# A minibinder for a Thiothrix Uma2 family endonuclease

The surface this binder covers spans a helix, the strands beside it and their connecting loops on a Uma2 family endonuclease from Thiothrix. Every structure and every effect on binding described here is computed rather than measured.

The target sequence is: MSAATLPNTASEPEEKLITADELFAMADTSGFELIRGQLHPMPPTGYEHGETESDIAFCLKSFVRQQNLGKVMTGEVGMYIRRAPDSVRAADVLFISHQRLQQVQSKSYLDVAPELVVEVLSPRDSWVDMAEKLEDYFSIGVVQVWFANPRNKTLQVFTSVTDSVLLRGEERVPTIPFLPGFTLNVSDIYN

The 64-residue binder starts as: MRLVDIFRNAGDKGKTDEIMKVLAEDEKLKKVFLTFMTNMYDFRGNEDSDDYKFYKKVLKKFEQ

Folding the sequences together gives this model.
């Protein structure tokens, strides 16, 4: 084993810290988040995660495009959370209004918070990591965070770290001020 | 105390009483913690885990 094959520094908190610029410059940026200067791997997801993500994105994007309200993005879009040490989170789905998008100055990750972030849960998600994501997103000015859980076919809609509703079946997402007229029953994202 | 701090200290026996007091005194935090645990609980694991034992203590305390 050569020195070039030493274990990578992912999930090693006492090792050297990585900046968001270094993350973006990597030859392959997919599959990692940056959490307080440490790389956090995001391995491939299961097919139910992908199906749910696609259904949510379709429902949102169909409406957002029809009403010309902004942009819906997928594909683990990076968002700057904090600097020194740097954190960059990768969202499954997000909505950003035209007004907020016009404020973006970065050529890489979003440096302006979207109004909506959607995370589709996987079996590997820990309670600590998901709670930390929730705090991170609200700290930068996200307005709502959705946790969609394909295992139990639920959608939890957070309007703050401590205010949420848990929805299932034919229950409807409450009125969303930044998406006027948008409606969604939870069953619409789980076939 | 933040929601993330509660999860980080789940299963730390030296912190259990402090956490229970915080949850008893903050209804919004208690509600989101219980809802979050219930929705995200994945019982593929071991009923003997410290996380599961902590979750059961919280349910016993606040569902009775």

All mutations are in the binder, and each candidate is compared with the working design, the best one so far.

## Helix 3 against the target's helix and strands

Is F36E likely to gain or lose affinity? It is predicted to lose a great deal. Binder F36, in helix 3, rests against target M130, A131 and F147, whereas the glutamate variant cannot be placed reliably. Burying a charge among these nonpolar side chains probably costs too much.

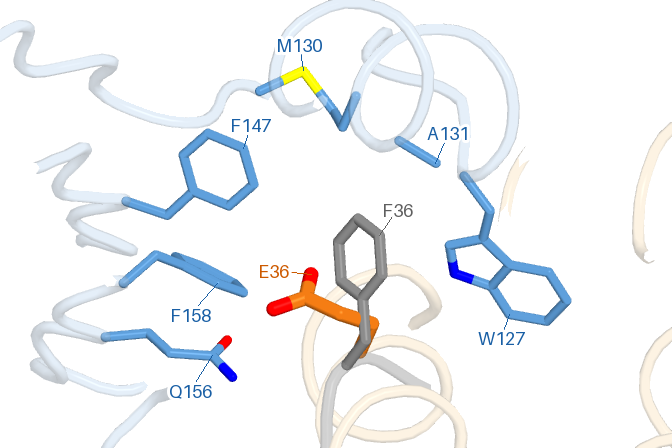
F36E near target M130, A131 and F147, with the old side chain gray, the new one orange and the target's residues blue. Only one of the repeated predictions is pictured each time, with dashes for its possible hydrogen bonds; some don't hold up in repeat predictions, and the text doesn't count them.

Does V32N strengthen binding? No, predicted binding gets weaker. Binder V32, one turn earlier, touches target T162, and with asparagine the binding mode becomes uncertain. A polar amide may shed water here without finding a compensating hydrogen bond.

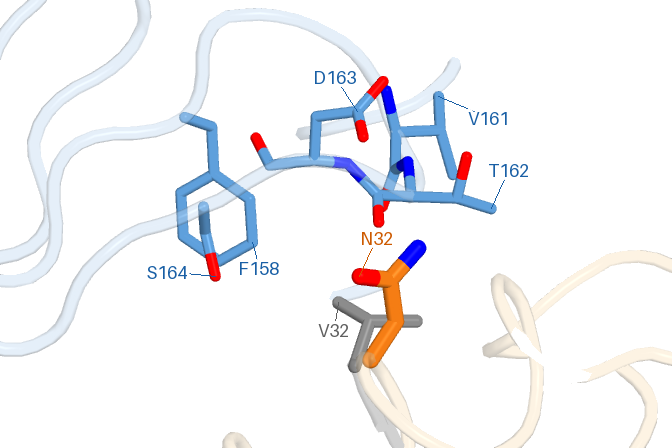
V32N near target F158, T162 and D163.

What is the net effect of F7I, V32N and F36V together? A predicted loss, with no dependable model of the complex. The original residues touch target W127, V128 and A131 (from F7), T162 (from V32) and M130, A131 and F147 (from F36). Both aromatic side chains shrink, but V32N already loses alone, so neither can be singled out.

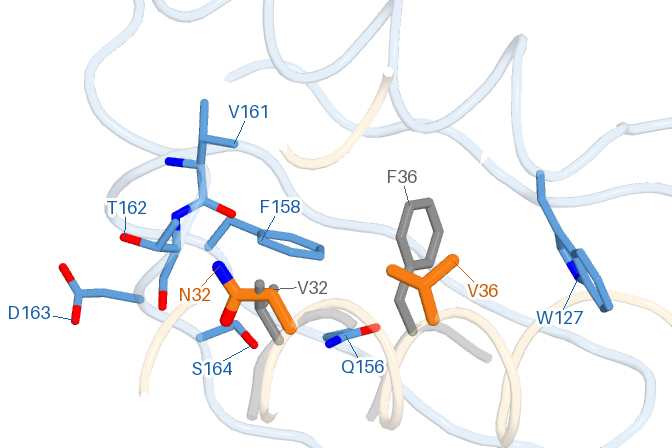
F36V and V32N near target W127, F158 and T162.

## The surroundings of target W127

Is F43Y enhancing, neutral or detrimental? Enhancing, by prediction. Binder F43, in helix 3, has no steady target contact, while tyrosine meets target W127. Binder Y41 also gains target L121 and S122, and F36 gains L134, though two other contacts go. The hydroxyl may suit a partly exposed position, but no hydrogen bond to the target explains the gain. Y43 enters the working design.

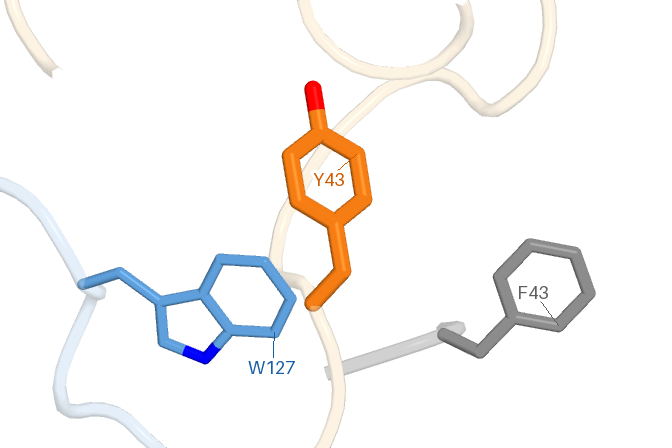
F43Y beside target W127.

Should F7I alone raise or lower affinity? It is expected to lower it. Isoleucine at this helix 1 position touches the same target residues as phenylalanine: W127, V128 and A131. Contacts shift elsewhere, including the loss of binder L3 against target A131. The smaller side chain may fill the space less well, though its unchanged partners leave the cause unclear.

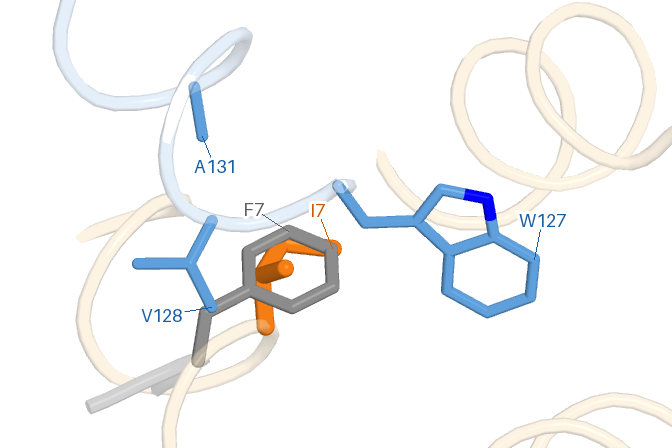
F7I against target W127, V128 and A131.

Do L3V, V4W and F36W tighten binding? No, predicted binding is far weaker, and the binder's placement is unreliable. Before mutation, L3 touches target A131 and V161, V4 touches A131 and E132, and F36 sits among M130, A131, L134, F147 and F158. Two tryptophans may overcrowd the target helix, but the individual effects cannot be separated.

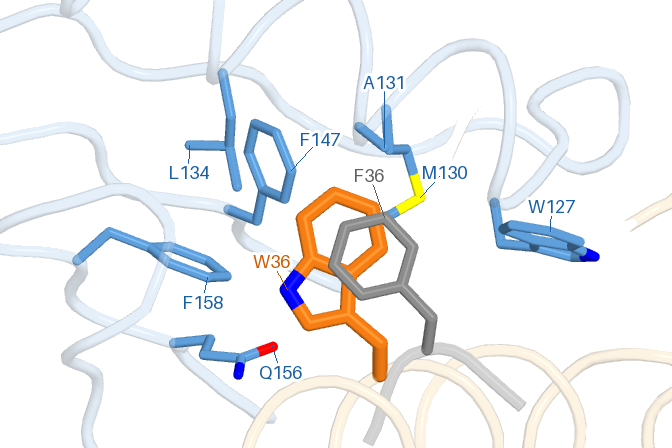
F36W among target M130, A131, L134 and F147.

Where does R44F leave binding overall? At a net predicted loss. Binder R44, in helix 3, only grazes target P123, whereas phenylalanine lies against D125, S126, W127 and M130. Meanwhile binder F36 loses target L134, and Y43 takes over L121 and S122 from Y41. The rearrangement may offset the new packing: more contacts at one position need not improve the whole interface.

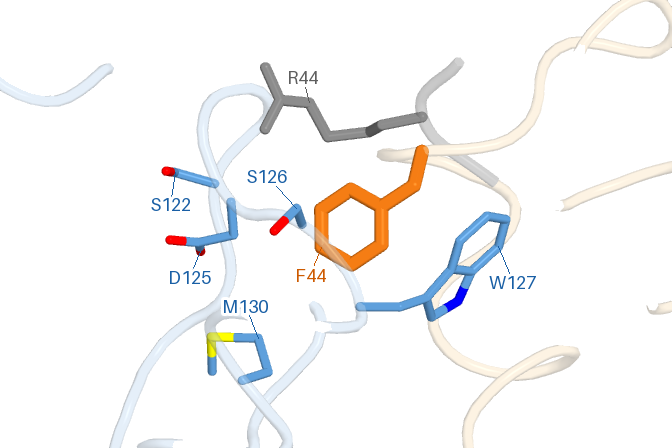
R44F near target D125, S126, W127 and M130.

How should we classify T35D, D42S and R44F together? As a predicted enhancement. Along helix 3, position 35 goes from brushing target Q156 to resting on L166, and position 44 trades its slight contact with P123 for W127. D42 only skims target W127 and R151, whereas S42 hydrogen-bonds to N149 and, through a backbone interaction, to R151. A small hydroxyl plausibly suits this polar patch. Since R44F loses alone, its companions seem to matter, but neither is isolated. All three carry forward.

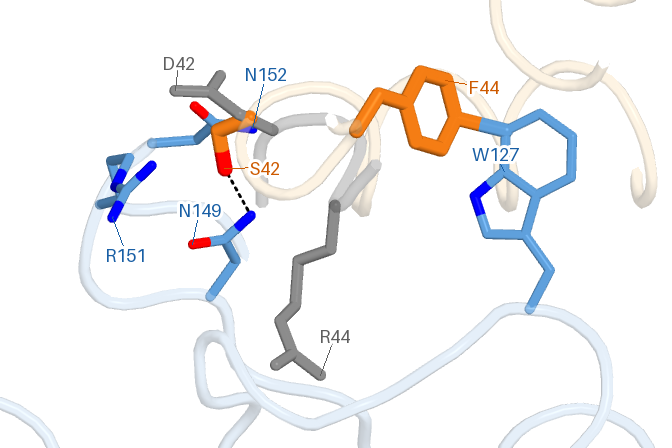
D42S and R44F near target W127, N149, R151 and N152.

## The middle of helix 3

Is affinity likely to rise or fall with M40T? Probably neither, as the prediction holds about level. Binder M40 touches target S126, W127 and M130, while threonine touches L121 and hydrogen-bonds to W127. The polar bond may compensate for the smaller nonpolar surface. The working design keeps methionine.

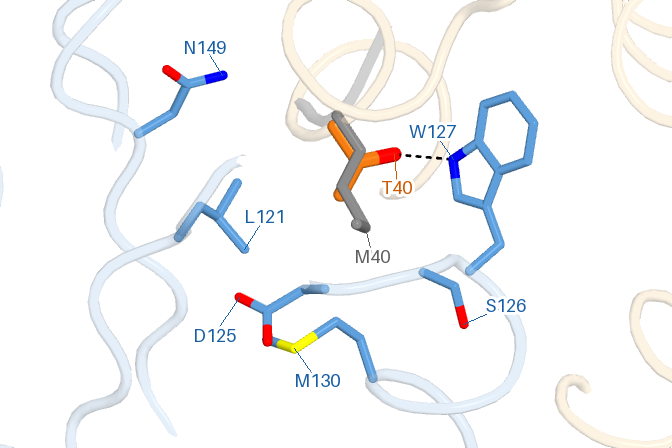
M40T near target L121, S126, W127 and M130.

Do F7M, N39L and F44Y strengthen binding? No, computed binding stays about the same. Binder N39 hydrogen-bonds to target T154 and the backbone of F147. Leucine gives up those bonds but keeps the backbone links to N149 and N152, and nestles against L121, F147, N149, T154, Q156 and L166. M7 loses target A131, and Y44 has only a slight hold on W127. Packing may replace hydrogen bonding at 39, though the combination could hide opposing effects. None is retained.

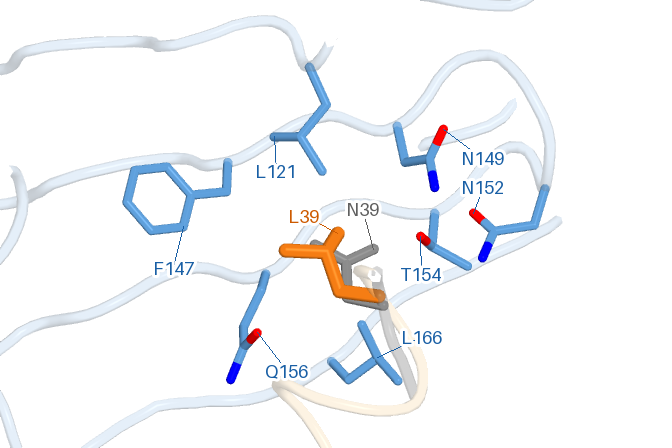
N39L among target F147, N149, T154 and L166.

What does M40W do on balance? It brings a predicted loss. Like methionine, tryptophan touches target S126 and M130, but it adds L121 and D125 and loses W127. Both methionine and threonine engage W127, which suggests that this contact matters or that the rigid ring is too bulky.

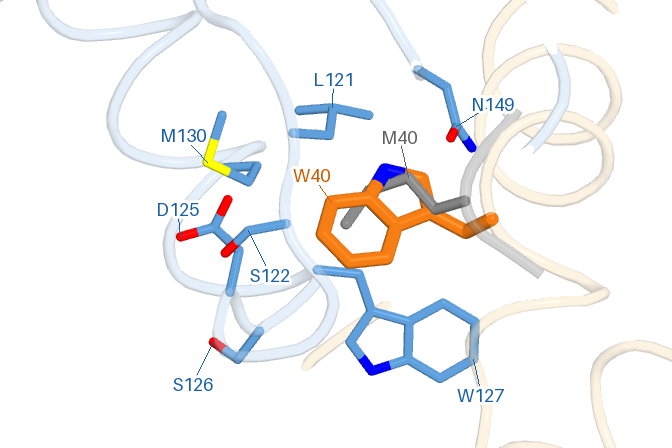
M40W near target L121, D125, S126 and M130.

## Helices 1 and 3 across the site

Are F7I, A10M and T38Q collectively helpful, neutral or harmful? Helpful, in the calculation. I7 retains target W127, V128 and A131. In the loop after helix 1, A10 has no steady contact, but methionine reaches target W127. Q38 keeps threonine's contact with target L166 and adds a backbone hydrogen bond with N152. F7I lost on an earlier design, so the added contacts may outweigh it, though no single mutation can claim the gain. All three join the working design.

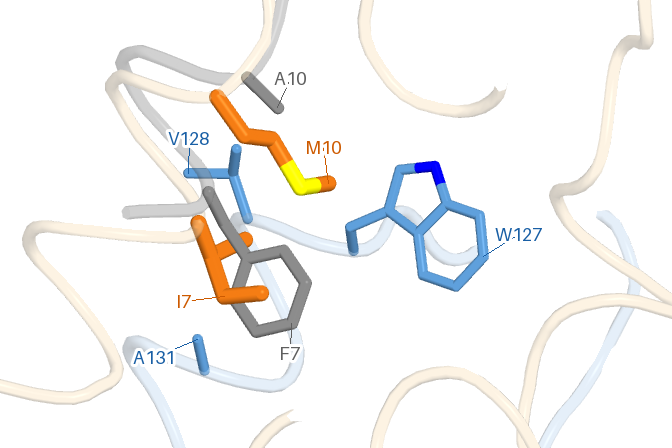
F7I and A10M near target W127, V128 and A131.

Would V4T, D35N and F36D gain or lose affinity? They are expected to lose heavily, and no trustworthy binding mode emerges. Beforehand, V4 lies against target A131, E132 and E135, D35 against L166, and F36 against W127, M130, A131 and F147. An acid at 36 recalls F36E and is the likely culprit, though the other mutations may contribute.

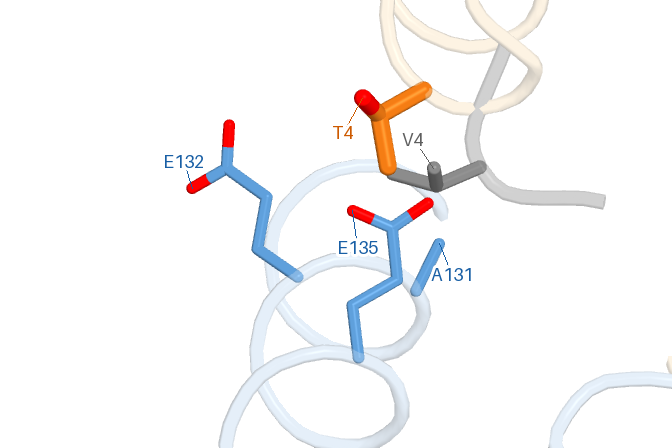
V4T near target A131, E132 and E135.

Does N39R make binding stronger? No, it is predicted to become much weaker. Asparagine links to target F147, N149, N152 and T154, while the arginine variant has no reliable placement. Since leucine is tolerated in combination, arginine's length and charge are likelier problems than the lost hydrogen bonds alone.

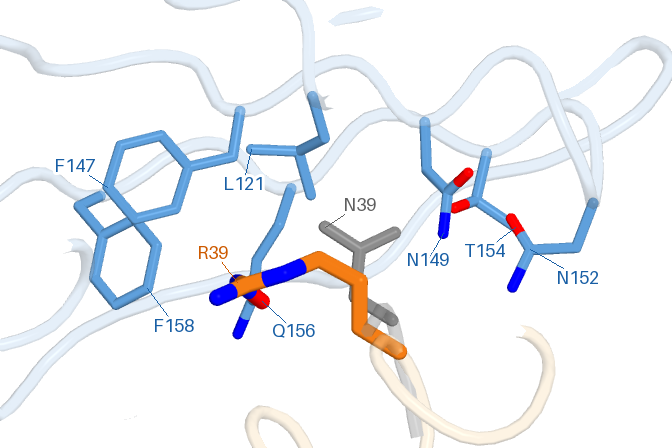
N39R near target F147, N149, N152 and T154.

What is the net result of F33Y? A predicted gain. Neither residue at this helix 3 position contacts the target steadily. In helix 4, however, binder D51 gains a hydrogen bond to target W127, and Y52 comes to rest against it. The effect may be indirect, through the binder's own packing, though the contacts do not show how. Y33 is kept.

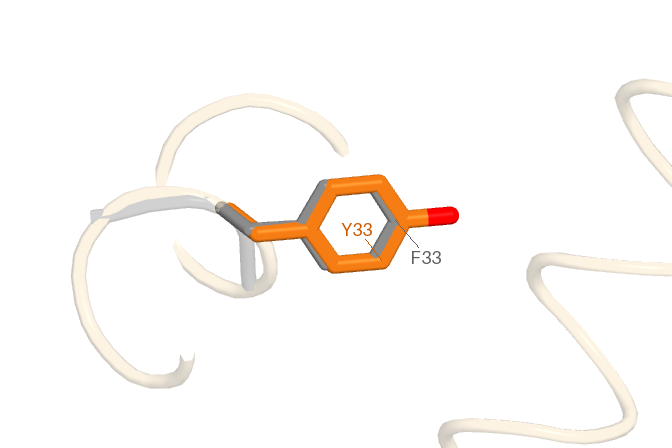
F33Y, with no target residue close enough to be drawn.

## What this surface asks of a binder

The F33Y candidate is the best overall, with a confidently modelled interface and far better predicted binding than the start. It carries F7I, A10M, F33Y, T35D, T38Q, D42S, F43Y and R44F.

Its sequence is: MRLVDIIRNMGDKGKTDEIMKVLAEDEKLKKVYLDFMQNMYSYFGNEDSDDYKFYKKVLKKFEQ

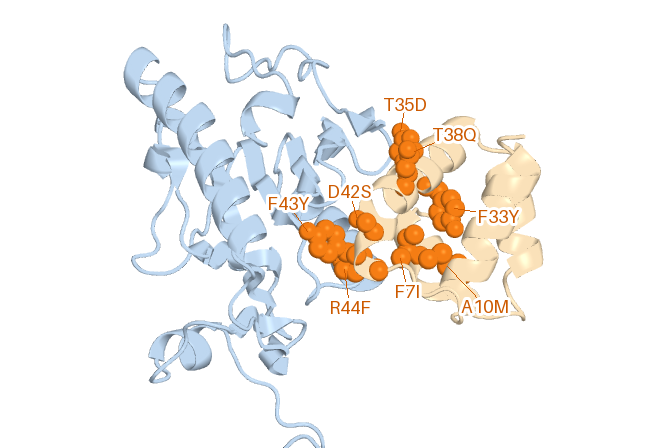
The whole final complex, with the target pale blue, the binder pale orange and side chains that differ from the start as orange spheres.

The predictions favor surrounding target W127 with nonpolar and aromatic side chains, here from binder positions 7, 10, 36, 37, 40, 44 and 52, with a hydrogen bond from D51. They favor phenylalanine at 36 against target M130, A131 and F147, valine at 32, and methionine or threonine at 40.

Toward the target's strands and adjoining loop, they favor a compact, uncharged residue at 39, serine at 42 as part of its combination, and tyrosine at 43, which ends up along target L121 to P123 and N149 to R151. Tyrosine at 33 helps without direct contact. At the rim, binder R2, R8 and K28 form modelled salt bridges with target E135, E132 and D163, though no candidate tests them.

The predictions argue against an acid at 36, arginine at 39, asparagine at 32 and tryptophan at 40. F7I and R44F each lose alone and succeed only in company, so they are best judged together with the mutations that accompany them.